Reading a nanobody interface with trigger factor

A histidine sits in a loop beside a cluster of aromatic side chains on our target, the FKBP-type PPIase domain of trigger factor from Finegoldia magna. The binder is a nanobody. Every structure and outcome here is a computer prediction, and nothing has been measured.

Target: NDTVSINFKGFVDDKAFDGGEAEDYELVLGSHTFIPGFEEQIVGHNAGDEFDVNVKFPEDYHEDSLKGKDAKFECKINSIKEKVLP

Starting nanobody: QVQLVESGGGLAQAGGSLRLSCAASGRTESIRDMAWFRQPPGKEREFVAAGFGPPRGIYYADSVKGRFTISRDNAKNTVYLQMNSLKPEDTAVYYCAAQTRYSSYREEKFDYWGQGTQVTVSS

Predicted complex (target, then binder):
Amino acid sequence: NDTVSINFKGFVDDKAFDGGEAEDYELVLGSHTFIPGFEEQIVGHNAGDEFDVNVKFPEDYHEDSLKGKDAKFECKINSIKEKVLP
Amino acid sequence: QVQLVESGGGLAQAGGSLRLSCAASGRTESIRDMAWFRQPPGKEREFVAAGFGPPRGIYYADSVKGRFTISRDNAKNTVYLQMNSLKPEDTAVYYCAAQTRYSSYREEKFDYWGQGTQVTVSS
Repeated sequence: NDTVSINFKGFVDDKAFDGGEAEDYELVLGSHTFIPGFEEQIVGHNAGDEFDVNVKFPEDYHEDSLKGKDAKFECKINSIKEKVLP
Repeated sequence: QVQLVESGGGLAQAGGSLRLSCAASGRTESIRDMAWFRQPPGKEREFVAAGFGPPRGIYYADSVKGRFTISRDNAKNTVYLQMNSLKPEDTAVYYCAAQTRYSSYREEKFDYWGQGTQVTVSS
């Protein structure tokens, strides 16, 4: 349940797609707000790590041009904050 | 710089349906995501639905899952909330909100807000 600050940039067929990038995004691990498979590939990385996340957009995704597409997100973890559970 | 206008609120009977719209105008190119919130009488404003923009999935509050559906027009500056199987507990002022940077769905992360539209569900 850590909060990570992450940069990412998404690619389909080696081409960046509009809206697929962010800097300093605060993602709460375990929130399930990203498509399936994304958060799992962040687990185990440390601040400063640069890595790829490979995912498949669901067939019913809300963006028609991305439905069912394989994507690569180039990621960097900027910082990690540990959350204290209640 | 960005104006949000909600419409479609009104009176419904329990079990009924309403469709809300939120039109954005002004510098809409700065908008990264739009969301619905609601404020029930005497309660704090709460998140309802959002999640446009890869790699995010559409996300609903537990209290509305399976009954409400958020959608967006092709130009991406109007969002809709289809509310089915309405309950008296859905009575609230519904707000449209926009954020200019991707971030969490906490209300303080939203930069622009509409004035709200009242939804009243009678038993």

Numbering runs sequentially along each chain, not by an antibody scheme. The histidine is the target's H62. The nanobody meets the site mainly through CDR2 and CDR3, and every mutation is made on the nanobody, in the best design so far.

1. Problem: Determine whether the I58N mutant is predicted to retain, exceed or fall short of the starting design's binding. Solution: It falls short. I58, in CDR2, packs against the target's H62, and with asparagine there the complex cannot be modelled reliably. A small polar amide is probably a poor substitute for a hydrocarbon surface against that ring.

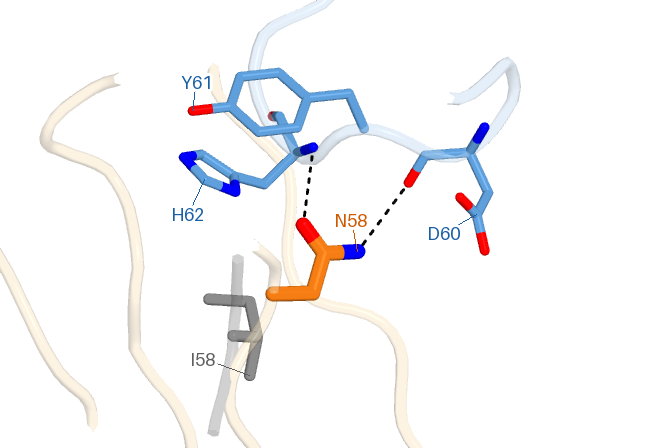
I58N near the target's Y61 and H62, with the old side chain gray, the new one orange and target residues blue. The close-ups each come from a single predicted structure, whose polar contacts are dashed; the text follows the consensus of the predictions, so the two can differ.

2. Problem: Would I58D likely compromise the nanobody's hold on the target? Solution: Yes, the predicted hold weakens. The arrangement of the complex is again uncertain. Aspartate can pair with histidine, but two polar replacements now suggest that the target's H62 prefers a nonpolar partner here.

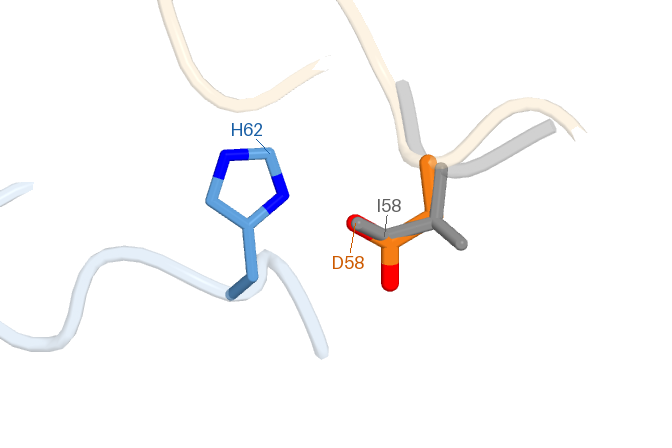
I58D beside the target's H62.

3. Problem: Does the F52L/R56Y mutant lose or gain predicted affinity? Solution: It loses a great deal. In CDR2, F52 rests on the target's H62, while R56 lies against the target's Y25 and F34 and hydrogen-bonds through its backbone to Y61. The mutant has no dependable binding position. Losing an aromatic ring or stiffening a flexible side chain could each be responsible.

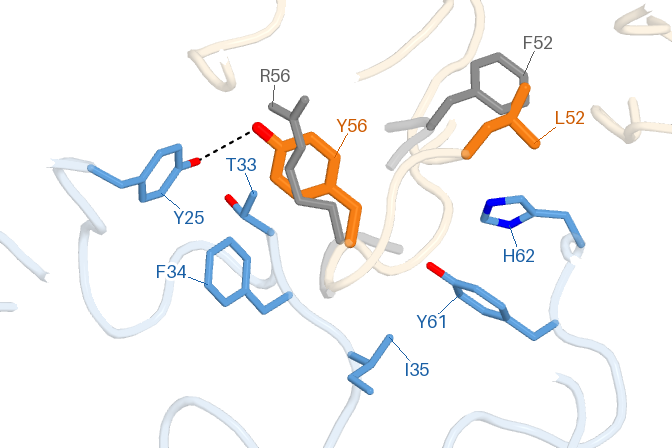
F52L/R56Y with the target's Y25, F34, Y61 and H62.

4. Problem: What does G51N do to binding? Solution: It weakens predicted binding. G51, in CDR2, only grazes the target's H62, yet the asparagine mutant cannot be placed with confidence. So slight a contact does not explain the loss; the loop may need glycine's small size or backbone freedom.

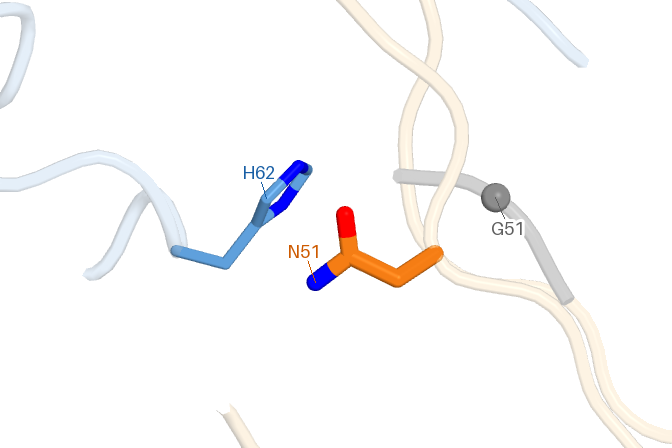
G51N beside the target's H62.

5. Problem: Would P55V/G57Y make the binder better? Solution: Probably not; it looks worse. In CDR2, P55 nestles among the target's F8, F34, F38 and F73, and the backbones of P55 and G57 hydrogen-bond to those of the target's I35 and T33, respectively. No trustworthy complex emerges for the mutant. Either mutation might distort this closely fitted turn.

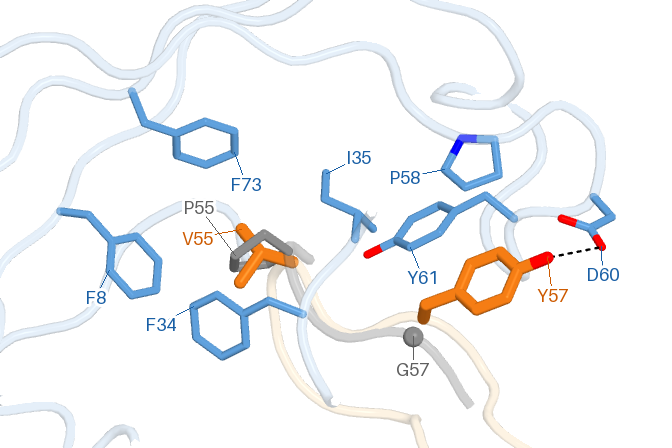
P55V/G57Y with the target's F8, F34, I35 and F73.

6. Problem: Could you say whether S103K is favourable for binding? Solution: It is predicted to be neutral, and is not kept. S103, in CDR3, brushes the target's Y25, whereas lysine reaches the backbone of the target's E23 with a hydrogen bond. A bond from so flexible a side chain may barely repay the cost of holding it still.

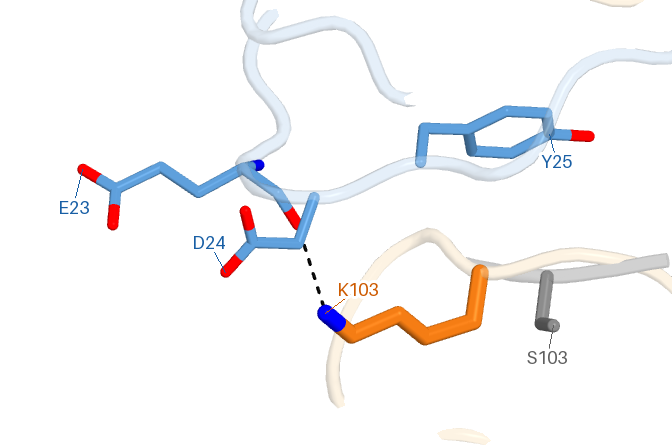
S103K with the target's E23, D24 and Y25.

7. Problem: Determine how the predicted binding of the P55L mutant compares with the best design so far. Solution: It falls far short. Proline fills the target's phenylalanine pocket, and leucine leaves the binding position in doubt. Both are nonpolar, so the pocket probably asks for more than hydrophobicity: proline is compact, and its ring constrains the backbone that bonds to the target's I35.

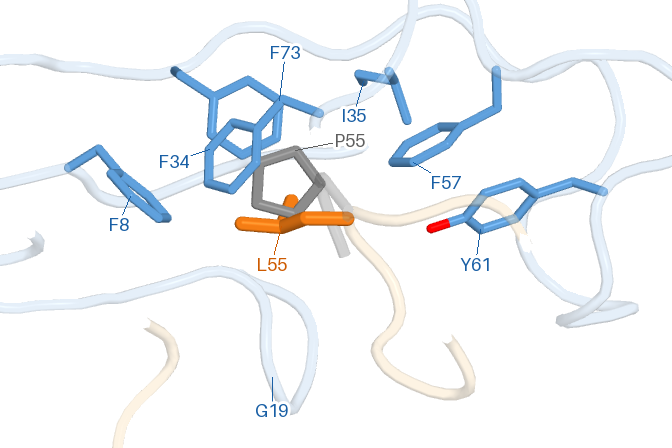
P55L among the target's F8, F34, I35 and F73.

8. Problem: Would S104N likely compromise the hold on the target? Solution: Unlikely; the predicted hold tightens. S104, in CDR3, has no lasting contact, but asparagine hydrogen-bonds to the backbone of the target's E26, in a strand. The longer amide seems to bridge a gap that serine leaves open. S104N is carried forward.

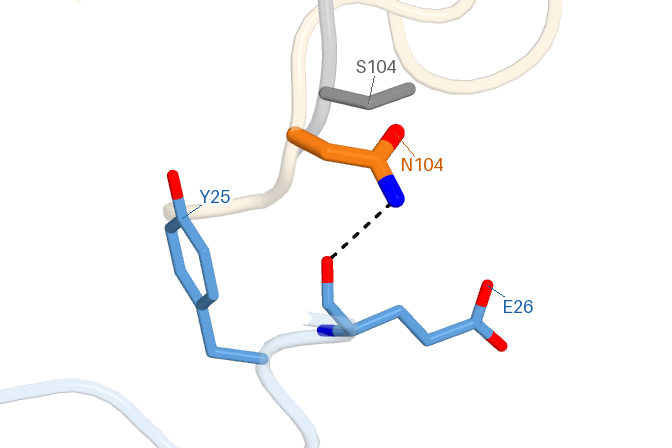
S104N with the target's Y25 and E26.

9. Problem: With N104 in place, does P55L lose or gain predicted affinity? Solution: It loses heavily. Once more, replacing the proline that sits in the target's aromatic pocket leaves no reliable complex. The added CDR3 bond apparently cannot make up for a disturbed CDR2.

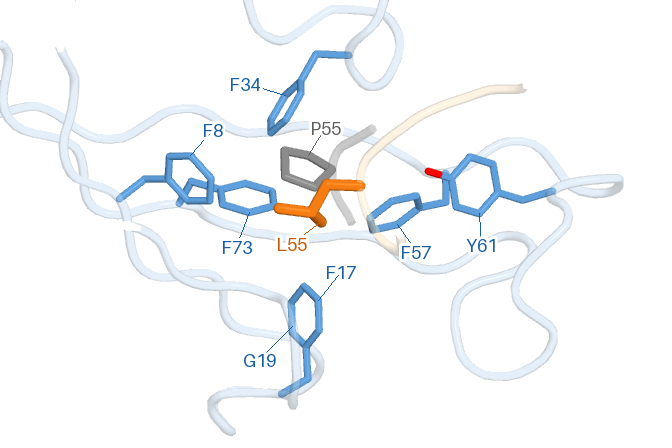
P55L in the N104 design, among the target's F8, F34, Y61 and F73.

10. Problem: What does Y59L do to binding? Solution: Nothing notable; predicted binding holds steady, and Y59 stays. This CDR2 tyrosine packs on the target's T33, which leucine hardly reaches. Meanwhile, backbone hydrogen bonds to the target's H62 shift from the nanobody's G53 to G51 and F52, and R56 gains a bond to the target's Y25. Either these changes compensate or the tyrosine contributes little.

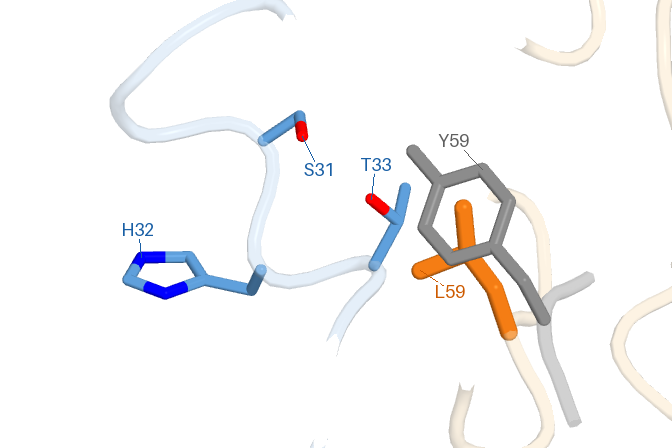
Y59L with the target's S31, H32 and T33.

11. Problem: Would S103N/K109R make the binder better? Solution: Probably, yes. In CDR3, S103 scarcely meets the target's Y25 and K109 has no steady partner. N103 now packs on that tyrosine and hydrogen-bonds to the backbone of the target's D24 and E26, while R109 forms a salt bridge with E26. An amide suits exposed backbone and arginine suits a carboxylate, though their shares of the gain cannot be separated. Both are carried forward.

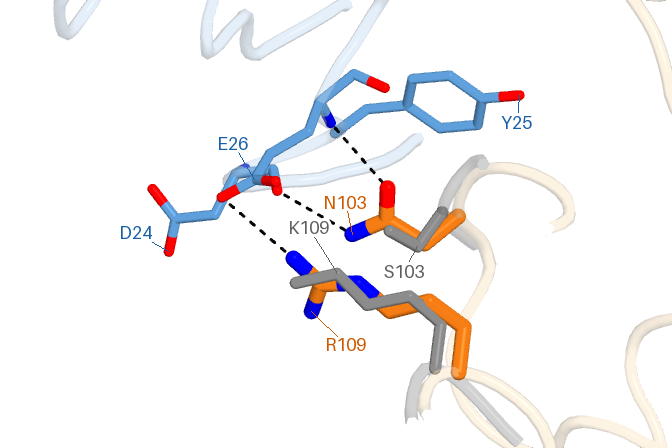
S103N/K109R with the target's D24, Y25 and E26.

12. Problem: Is R32Y/G57I a favourable change for binding? Solution: No, it is predicted to be strongly unfavourable. R32, in CDR1, hydrogen-bonds to the backbone of the target's E21, and G57 pairs its backbone with that of the target's T33. The mutant's placement is unresolved. Tyrosine may fail to replace arginine's bond, or branched isoleucine may strain CDR2.

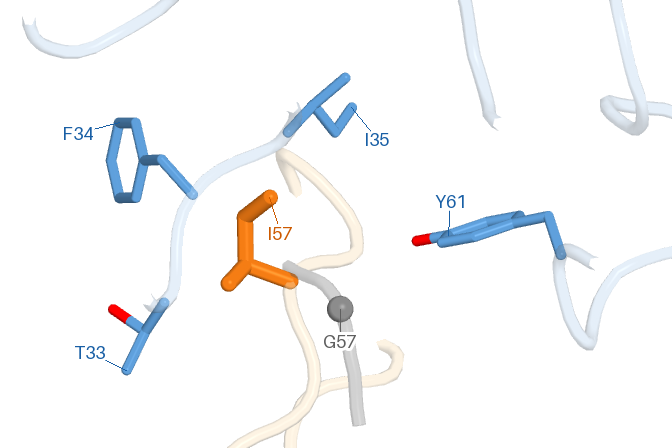
G57I with the target's T33, F34 and I35.

13. Problem: Determine whether I58P/N104S is predicted to retain, exceed or fall short of the best design so far. Solution: It falls short. Proline keeps only a glancing contact with the target's H62, where isoleucine packs. N104 by now leans on the target's Y25 as well as bonding to the E26 backbone; serine instead packs on and bonds to E26 itself. Earlier mutants favour both I58 and N104, so each mutation may contribute.

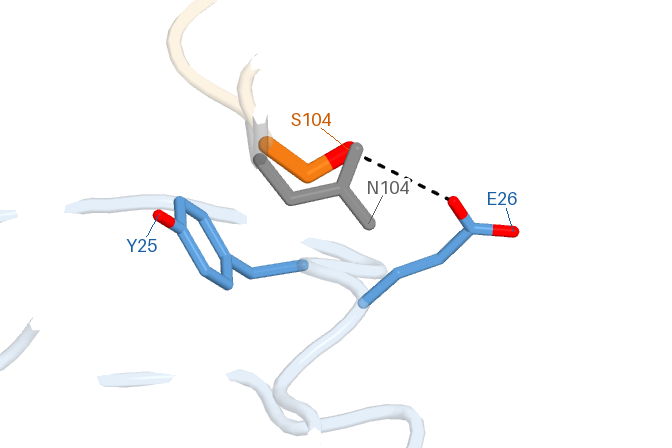
N104S with the target's Y25 and E26.

14. Problem: Would Y102S/R109G likely compromise the hold on the target? Solution: Yes, severely, according to the prediction. In CDR3, Y102 covers the target's F8, A22 and Y25, and R109 pairs with the target's E26. Stripped of both the ring and the charge, the nanobody has no well-defined position. Which loss matters more is unknown.

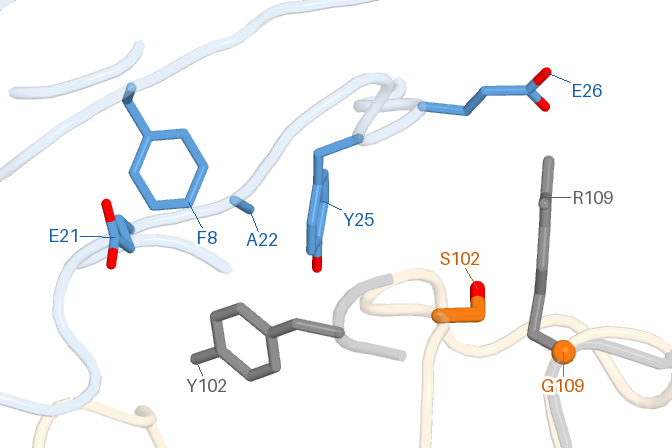
Y102S/R109G laid onto the earlier design's pose, with the target's F8, A22, Y25 and E26.

15. Problem: Does P55Y/I58Q lose or gain predicted affinity? Solution: It loses a great deal. Tyrosine still meets the target's F8, F34 and F73 and adds Y25, but it leaves F38 and trades the backbone bond with I35 for one to Y61. Glutamine hardly touches the target's H62. Elsewhere Y102 gains the target's G19, but R32, F52 and P54 lose their contacts with the target's E21, H62 and F57, respectively. The larger ring may unseat the loop, although the polar residue at 58 is also suspect.

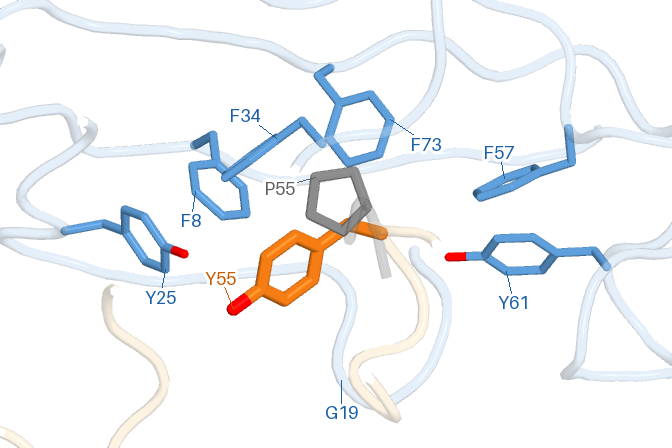
P55Y among the target's F8, Y25, F34, Y61 and F73.

16. Problem: What does R56K do to binding? Solution: It strengthens predicted binding, and is carried forward. Like arginine, lysine packs on the target's Y25 and F34 and bonds through its backbone to Y61. The new contact is in CDR3, where the backbone of N103 hydrogen-bonds to the target's Y25. Lysine's slimmer tip may let CDR3 settle better, but the local contacts do not explain the gain.

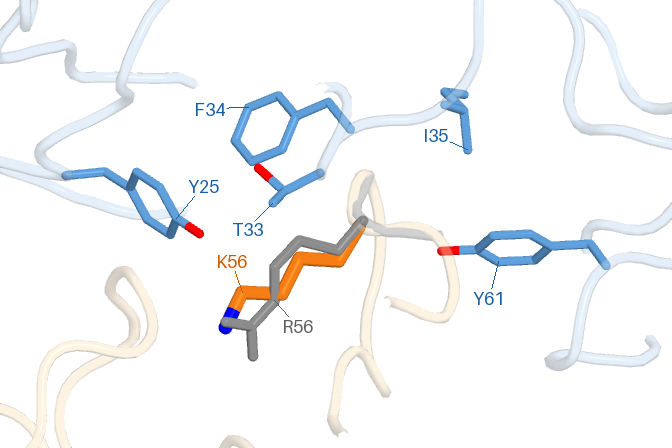
R56K with the target's Y25, F34 and Y61.

17. Problem: Would G57N make the binder better? Solution: Probably not; it looks unchanged, and G57 stays. Asparagine preserves the backbone pairing with the target's T33, bonds to the H32 backbone and packs on I35. The nanobody's F52 gains a backbone bond to the target's H62, but G53 loses its bonds to the target's Y61 and H62, and Y102 leaves the target's Y25. Gains and losses appear to cancel, so glycine is not the only residue tolerated here.

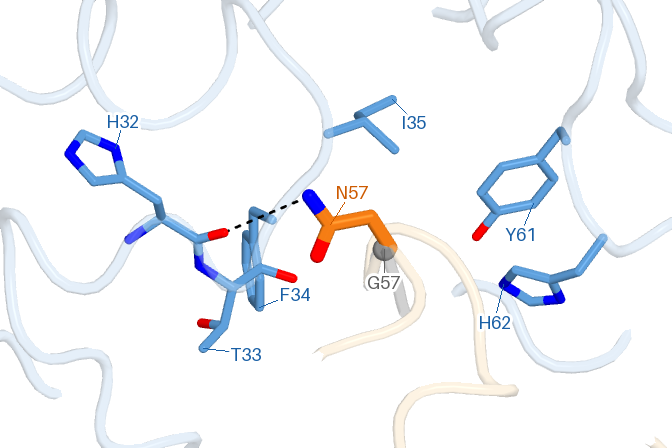
G57N with the target's H32, T33 and I35.

The best design overall carries R56K/S103N/S104N/K109R. It is predicted to bind far better than the start, with a confidently modelled interface.

Final nanobody: QVQLVESGGGLAQAGGSLRLSCAASGRTESIRDMAWFRQPPGKEREFVAAGFGPPKGIYYADSVKGRFTISRDNAKNTVYLQMNSLKPEDTAVYYCAAQTRYNNYREERFDYWGQGTQVTVSS

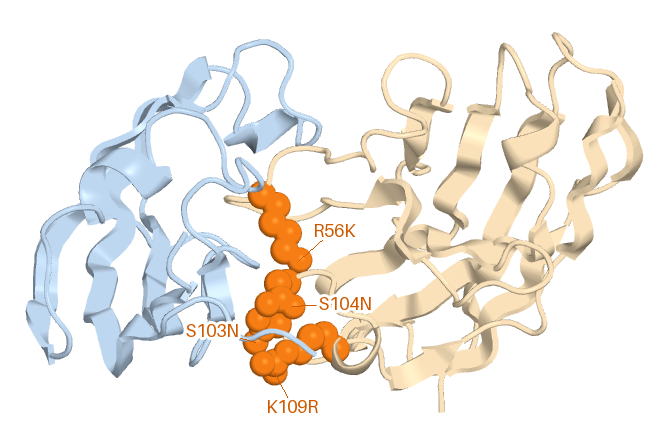
The final complex, with the target pale blue, the nanobody pale orange and side chains that differ from the start as orange spheres.

What does this target want? The predictions favour a compact CDR2 turn, with P55 in the target's pocket of F8, F34, F38 and F73, and P54 against its F17, F57, Y61 and L66. Around the target's H62 they favour nonpolar I58, with F52 alongside and glycine at 51. At 56, against the target's Y25 and F34, lysine is preferred to arginine.

In CDR3, they favour aromatic Y102 against the target's Y25, asparagines at 103 and 104 for the target's backbone from D24 to E26, and R109 for the E26 carboxylate, though only N104 is tested alone. The nanobody's R32 bonds to the target's E21 backbone, and its framework R72 and K76 pair with the target's E63; their individual worth is untested.

The predictions argue against replacing P55, putting polar residues at 58, enlarging G51, or stripping Y102 and R109 together. Bulky residues at 57 remain suspect, having appeared only alongside other mutations. Leucine at 59, asparagine at 57 and lysine at 103 are tolerated without predicted benefit.